# Nanobody design against a bacterial cytoplasmic protein

Target sequence: MPTQPLDPLTAREHTSRHRDALEASALCGCFYCLTTFPPTEIQEWWDDETTAVCPHCGVDAIIGDSVVALTPEFLKAMQAYWFQD

Starting nanobody, numbered sequentially: QVKLEESGGGSVQTGGSLRLTCAASGRTDSLEIMGWFRQAPGKEREFVSGIGLNSDRTGYADSVKGRFTISRDNAKNTVDLQMNSLKPEDTAIYYCAALVNWFISGREELYKYWGQGTQVTVSS

Predicted structure:
């Protein structure tokens, strides 16, 4: 389990074409709606079935715990950076 | 200010094809995503497809996967939606939309700019 924080731009690199990383994760988090869920809940994929769509909100803003610690603080920081005006 | 103008709508029989174009003009340098929504009579507007303007990412609603293809031409500031194998349930007003966030979204409230819409009618 990774323990180091990622800045938002570096973390973005892990939010597309990331199916292998998600399937290697115990939990995935969406930083638009701030939900967490196992990768088996993902039902919709984009980018030739390689980029996950959040099963709760429909935004492709998902990252898995194989690459980052999914703390509430991390997800809120990502939400603020990418989705707040 | 960004202006989006759709073209290419019309009537076609089931199984036919249409190609929609959305042209963006004005201060387009901040746009990250362009896409299409549609609204059938009596229904809520729904996401159809989106494309990253500065990446090769695309998204498609499940109901159109394999039949619709989104593409872009950054030199012309246009996005096209090629619609093949059309069905009567594809009948709707199709809206071009754009947003400044890098992530593709099926949520209409994230889209800052909208076109006026173009009618697509698919007869049986």
């Amino acid at each position: 389990m990774p323990t180091q924080p990622l800045d938002p731009l570096t973390a973005r690199e892990h939010t597309s074409r990331h199916r292998d990383a998600l399937e290697a994760s115990a939990l995935c988090g969406c930083f638009y709606c701030l939900t967490t869920f196992p990768p088996t809940e993902i039902q919709e994929w984009w980018d030739d079935e390689t980029t996950a769509v959040c099963p709760h909100c429909g935004v492709d803003a998902i990252i898995g715990d194989s690459v980052v610690a999914l703390t509430p603080e991390f997800l809120k920081a990502m939400q603020a950076y990418w989705f707040q005006d | 200010q960004v202006k989006l103008e759709e073209s290419g709508g019309g009537s076609v029989q089931t199984g036919g094809s249409l190609r929609l174009t959305c042209a963006a003009s004005g201060r387009t340098d901040s746009l990250e995503i362009m896409g299409w929504f549609r609204q059938a009579p009596g229904k809520e507007r729904e996401f159809v497809s989106g494309i990253g303007l500065n990446s090769d990412r695309t998204g498609y609603a499940d109901s159109v996967k394999g039949r619709f293809t989104i593409s872009r031409d950054n030199a012309k500031n246009t996005v096209d939606l090629q619609m093949n194998s059309l069905k009567p349930e594809d009948t709707a007003i199709y809206y071009c939309a754009a947003l400044v966030n890098w992530f593709i979204s099926g949520r209409e409230e994230l889209y800052k700019y909208w076109g006026q819409g173009t009618q697509v009618t698919v007869s049986s």

All structures were computed rather than measured, so every effect on binding is a prediction.

## CDR3 and the neighboring end of CDR2

The first mutant, Arg107Val, shortened a CDR3 residue that lay against target Tyr32, Cys57 and Val59. The computed binding call was no change, and the starting design remained the incumbent. Valine reached only target Val59, and binder Phe103 left target Arg12, suggesting that the lost contacts contributed little.

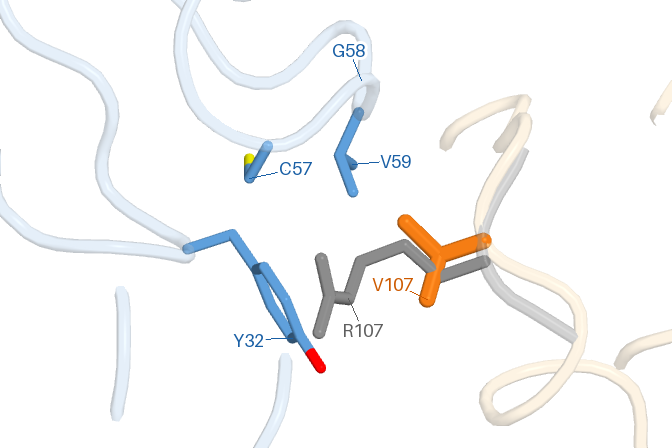
Arg107Val is shown with the old side chain gray, the new one orange, and target Tyr32, Cys57, Gly58 and Val59 blue. Here and below, any dashes link polar atoms that lie close in one sampled model; only those that persist from model to model count as bonds in the text.

Ser105Met enlarged a CDR3 residue that touched target Val59. Built from the incumbent, it was predicted to be by far the weaker binder. Methionine met target Trp46 and made a backbone hydrogen bond to target Asp60, but binder Ile104 lost its Trp46 packing and its backbone pairing with Asp60. The long side chain probably displaced its neighbor.

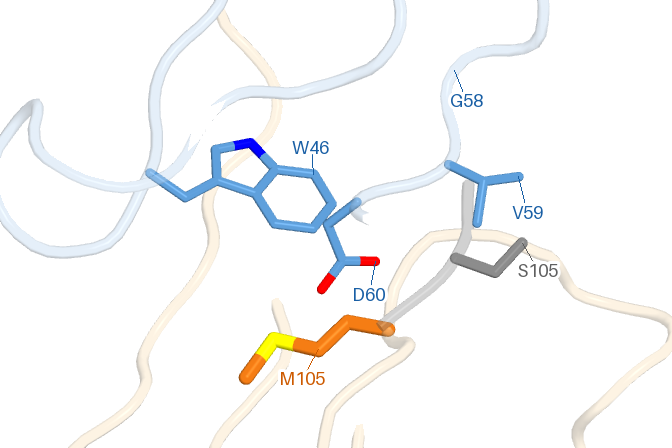
Ser105Met is shown with target Trp46, Gly58, Val59 and Asp60.

Glu109Asp shortened a CDR3 acid with no steady target contact. Its affinity was estimated to be close to the incumbent's. Aspartate kept the charge and likewise found no partner, which may explain the tolerance, although binder Phe103 and Ser105 lost touch with target Arg12 and Val59, respectively.

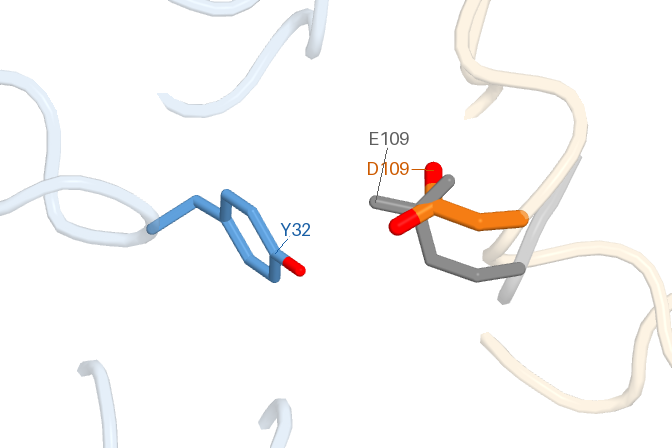
Glu109Asp is shown with target Tyr32.

Gly59Tyr added a ring where CDR2 only grazed target Trp46. The change was predicted to leave the nanobody much less able to bind. Tyrosine rested against Trp46, but that residue lost its packing with binder Phe47 and its hydrogen bond to the backbone of binder Tyr60. Glycine apparently left room for the tryptophan to reach the framework.

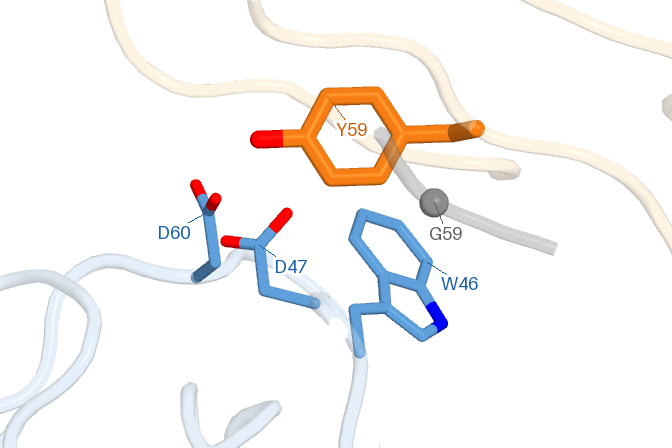
Gly59Tyr is shown with target Trp46, Asp47 and Asp60.

Phe103Ile replaced a CDR3 ring nestled among target Arg12, Thr15, Phe31, Asp60, Ala61, Trp82 and Phe83. The modeled effect on binding was negative. Isoleucine retained only Phe31, Asp60 and Phe83, and binder Ile104 lost its backbone pairing with Asp60. A smaller, branched side chain seemed to fill this aromatic pocket poorly.

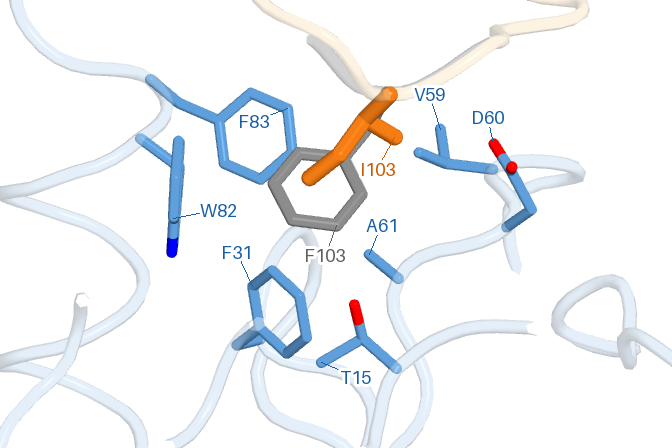
Phe103Ile is shown with target residues including Phe31, Asp60, Trp82 and Phe83.

Thr58Val removed the hydroxyl from a CDR2 residue whose backbone hydrogen-bonded to target Asp47. The predicted effect on binding was neutral. Valine kept that bond and paired with the Asp47 backbone too, while binder Ile104 lost its backbone pairing with target Asp60. A contact made through the main chain presumably had little need of the hydroxyl.

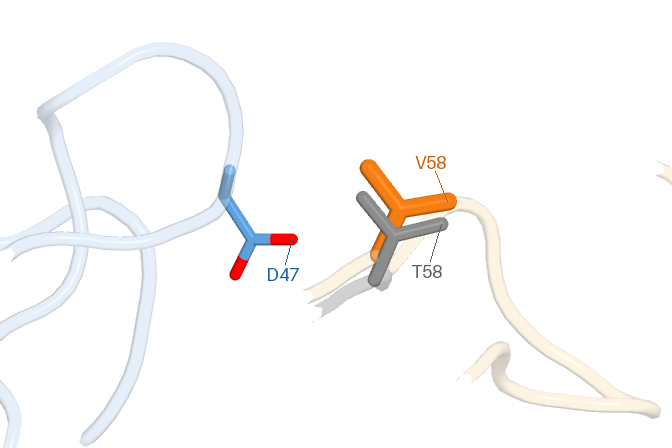
Thr58Val is shown with target Asp47.

Gly59Ile put a branched side chain on the CDR2 glycine that skimmed target Trp46. The computed binding call was a large loss. Isoleucine contacted Trp46, but binder Phe47 and Tyr60 lost their hold on it, and binder Lys65 lost its bond to the target Trp45 backbone. As with tyrosine, added bulk probably pushed the target off the framework.

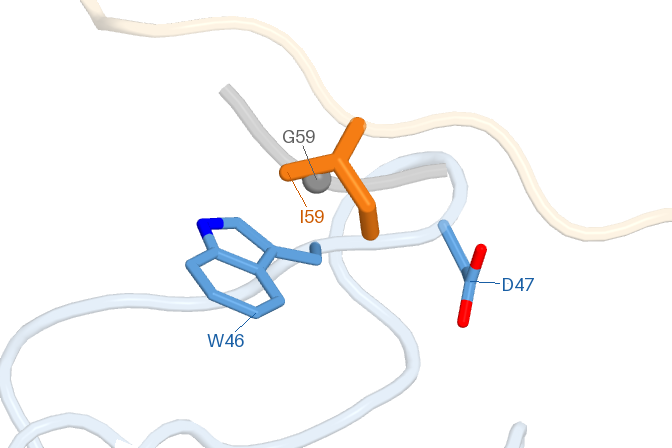
Gly59Ile is shown with target Trp46 and Asp47.

## Along CDR3 and beside target Asp47

Trp102Gln exchanged a CDR3 ring lying against target Arg12 for an amide. Built from the starting design, this mutant was predicted to be the stronger binder and became the incumbent. Glutamine hydrogen-bonded to Arg12 and leaned on target Trp82. These gains apparently outweighed losing binder Asn101's bond to the Trp82 backbone and binder Phe103's contacts with target Arg12 and Thr15.

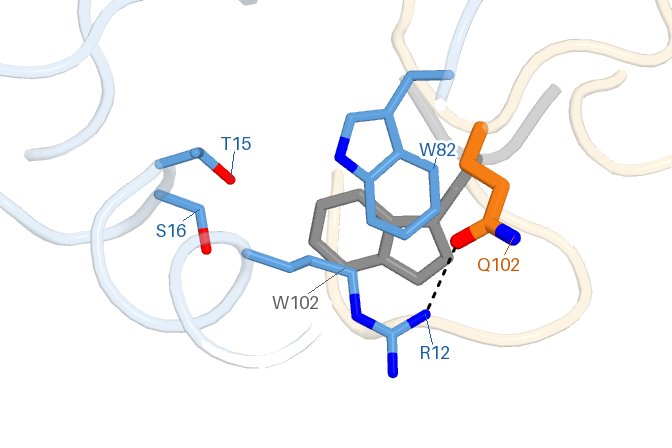
Trp102Gln is shown with target Arg12, Thr15, Ser16 and Trp82.

Leu110Val shortened the CDR3 leucine resting on target Tyr32. Its affinity was estimated to be lower than the incumbent's. Valine still touched Tyr32 and no other contact changed, so the contacts did not explain the result. Leucine's longer reach may have covered the ring better.

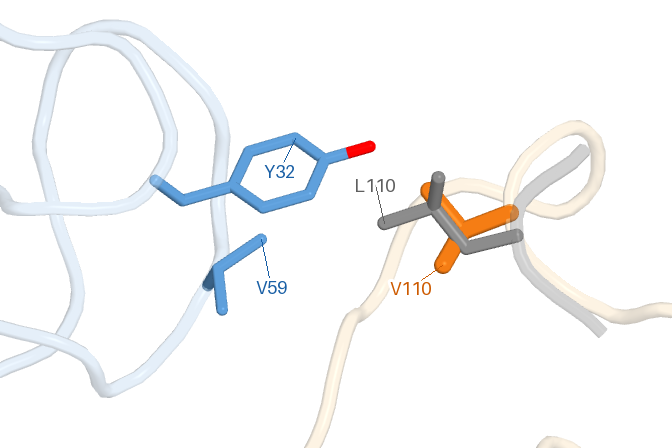
Leu110Val is shown with target Tyr32 and Val59.

Thr58Val was then made in the Gln102 incumbent, where the threonine bonded to target Asp47 through both backbone and side chain. The nanobody was predicted to be just as able to bind, and threonine stayed. Valine gave up the hydroxyl bond but preserved the backbone bonds, which again appeared sufficient.

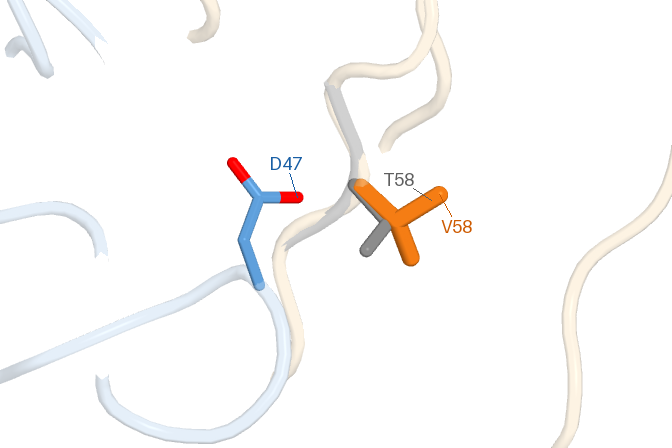
Thr58Val is shown beside target Asp47.

Ser105Ala removed a CDR3 hydroxyl where the incumbent's serine only brushed target Trp46, Gly58 and Val59. The modeled effect on binding was positive, and Ala105 was carried forward with Gln102. Alanine made the same glancing contacts, which left the gain unexplained. Given the methionine result, this may be a cramped spot suited to a small side chain with no hydroxyl to strip of water.

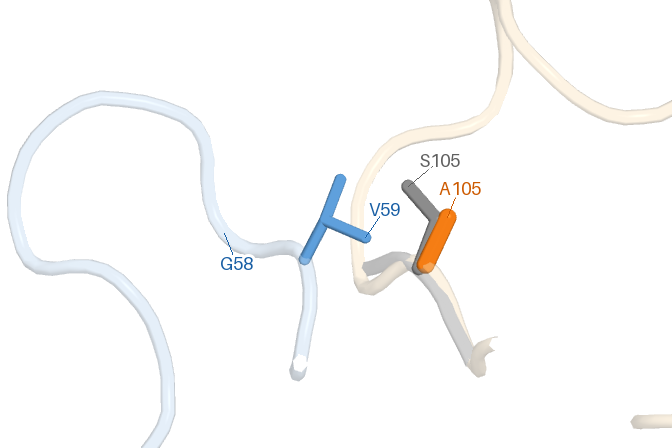
Ser105Ala is shown with target Gly58 and Val59.

Asn101Gly deleted a CDR3 side chain that sat against target Phe83. The predicted effect on binding was detrimental. Glycine held no steady contact, and binder Arg57 traded its hydrogen bonds to target Thr15 and the Asp60 backbone for contacts with target Ser16 and Asp47. Lost packing and a more flexible loop could both have contributed.

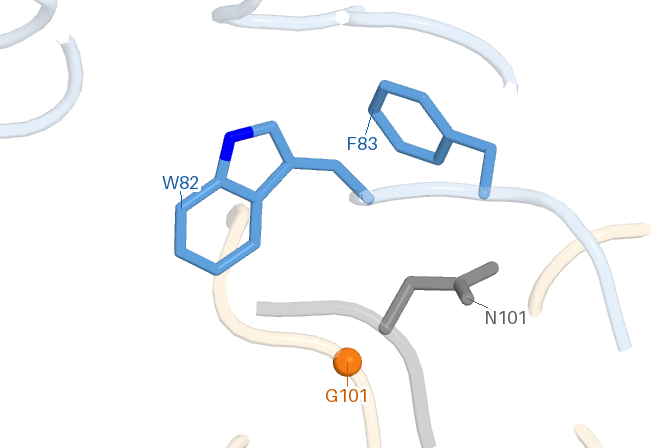
Asn101Gly is shown with target Trp82 and Phe83.

Gly106Lys added a long, positive side chain where the CDR3 backbone paired with that of target Gly58. The computed binding call was a gain, and Lys106 joined the incumbent. Lysine kept the backbone bond, lay along target Glu44, Trp46 and Gly58, and formed a salt bridge with Glu44. Its hydrocarbon stem probably suited the tryptophan, while its charge complemented an acid that sat near the binder's own negative Asp62.

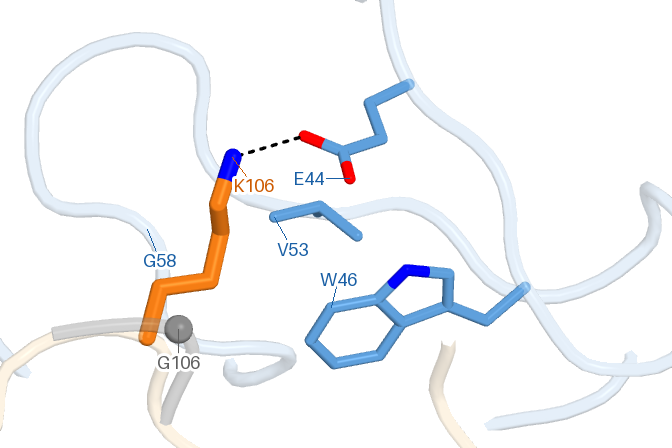
Gly106Lys is shown with target Glu44, Trp46, Val53 and Gly58.

## The center of CDR3 and the charges of CDR2

Ile104Tyr altered a CDR3 residue that pressed against target Trp46 and bonded through its backbone to target Asp60. Compared with the incumbent, it was predicted to be a much weaker binder. Tyrosine kept those contacts and also packed against Asp60, while binder Arg57 lost its hydrogen bonds to target Thr15 and the Asp60 backbone and turned toward target Asp47. The ring may have crowded this region, though the contacts alone did not account for so large a drop.

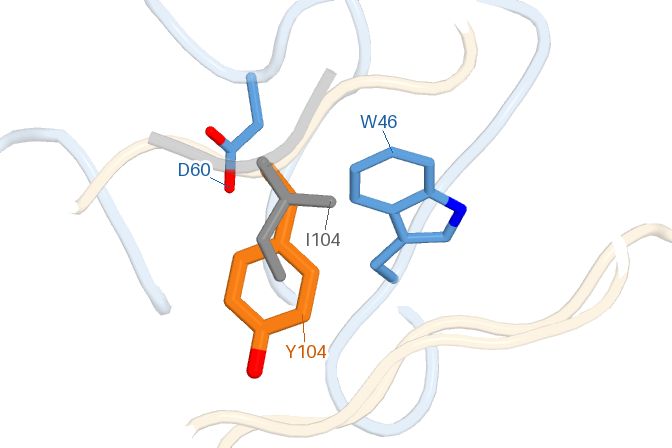
Ile104Tyr is shown with target Trp46 and Asp60.

Asp56Glu lengthened a CDR2 acid that held target Arg17 by a salt bridge and a backbone hydrogen bond. Its estimated affinity was close to that of the incumbent, which stayed. Glutamate kept only the backbone bond, suggesting that the salt bridge added little.

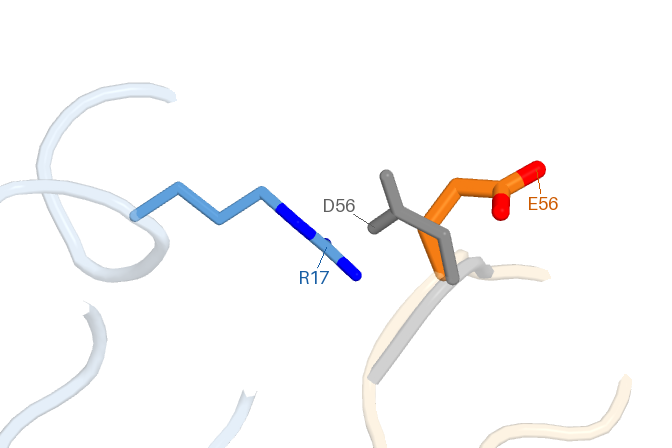
Asp56Glu is shown with target Arg17.

Asn101Asp put a charge on the CDR3 residue touching target Phe83. The nanobody was expected to be just as able to bind, and asparagine was retained. Aspartate preserved the Phe83 contact. Set beside the glycine mutant, this implied that a side chain of this shape mattered more than its charge.

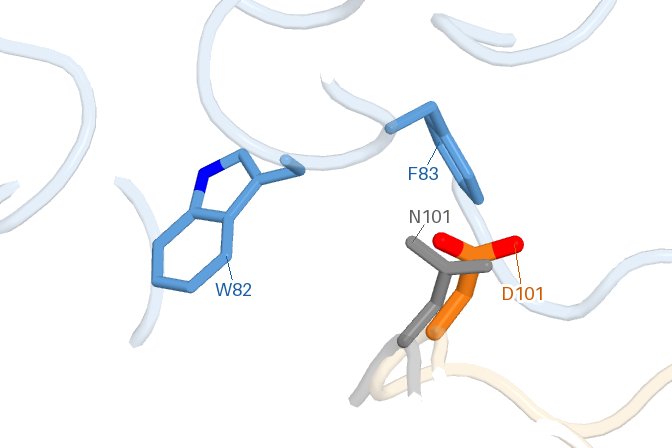
Asn101Asp is shown with target Trp82 and Phe83.

Phe103Ala removed the CDR3 ring that now contacted target Phe31, Asp60, Trp82 and Phe83. The modeled effect on binding was negative. Alanine lost Phe31 but still touched the others, and binder Arg57 reached Trp82. Like isoleucine, it probably left too much of the pocket empty.

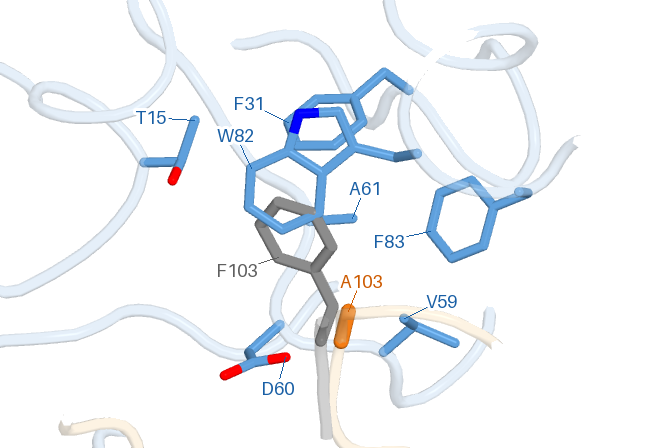
Phe103Ala is shown with target residues including Phe31, Asp60, Trp82 and Phe83.

Arg57Ser cut back a CDR2 arginine that hydrogen-bonded to target Thr15 and Asp60 and formed a salt bridge with the latter. The predicted effect on binding was neutral, so arginine stayed. Serine merely grazed target Arg17 and Asp47, while binder Thr58 exchanged its side-chain bond to Asp47 for backbone pairing. Arginine's bonds may have only just repaid the cost of immobilizing and dehydrating it.

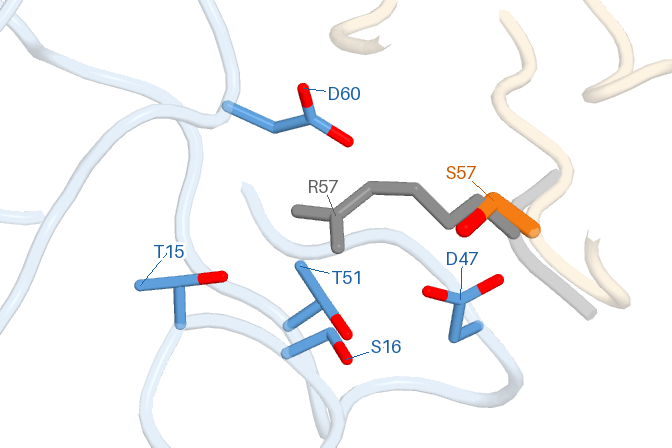
Arg57Ser is shown with target Thr15, Ser16, Asp47, Thr51 and Asp60.

## The whole interface

The best design combined Trp102Gln, Ser105Ala and Gly106Lys. It was predicted to bind far better than the starting nanobody, and its interface was modeled with confidence.

Final sequence: QVKLEESGGGSVQTGGSLRLTCAASGRTDSLEIMGWFRQAPGKEREFVSGIGLNSDRTGYADSVKGRFTISRDNAKNTVDLQMNSLKPEDTAIYYCAALVNQFIAKREELYKYWGQGTQVTVSS

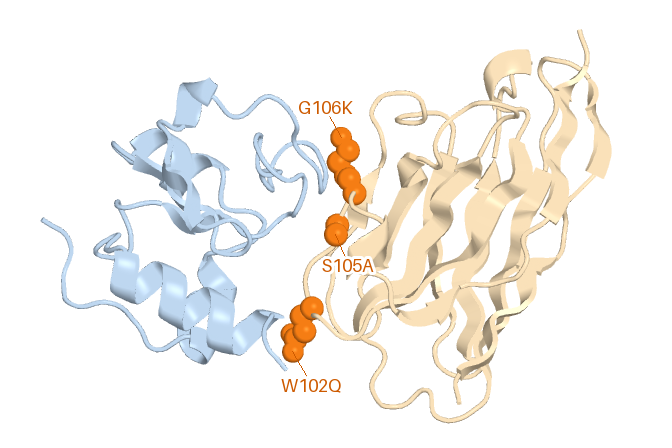
The final complex is shown with the target pale blue, the binder pale orange, and the side chains that differ from the start as orange spheres.

The predictions favored a binder whose CDR3 carried the interface. They preferred an aromatic ring at 103 among target Phe31, Trp82 and Phe83, isoleucine at 104 against target Trp46, and leucine at 110 on target Tyr32. They also favored an asparagine-sized residue at 101, glutamine at 102 to bond with target Arg12, a small nonpolar residue at 105, and lysine at 106 to reach target Glu44, with the backbones of 104 and 106 paired to target Asp60 and Gly58.

In CDR2, the models favored glycine at 59, which seemed to let target Trp46 meet binder Phe47 and Tyr60. Binder positions 56, 57, 58, 107 and 109 tolerated the changes tried, without predicted gain. The changes to avoid were added bulk at 59, 104 or 105, even when it made new contacts, and smaller side chains at 101, 103 or 110.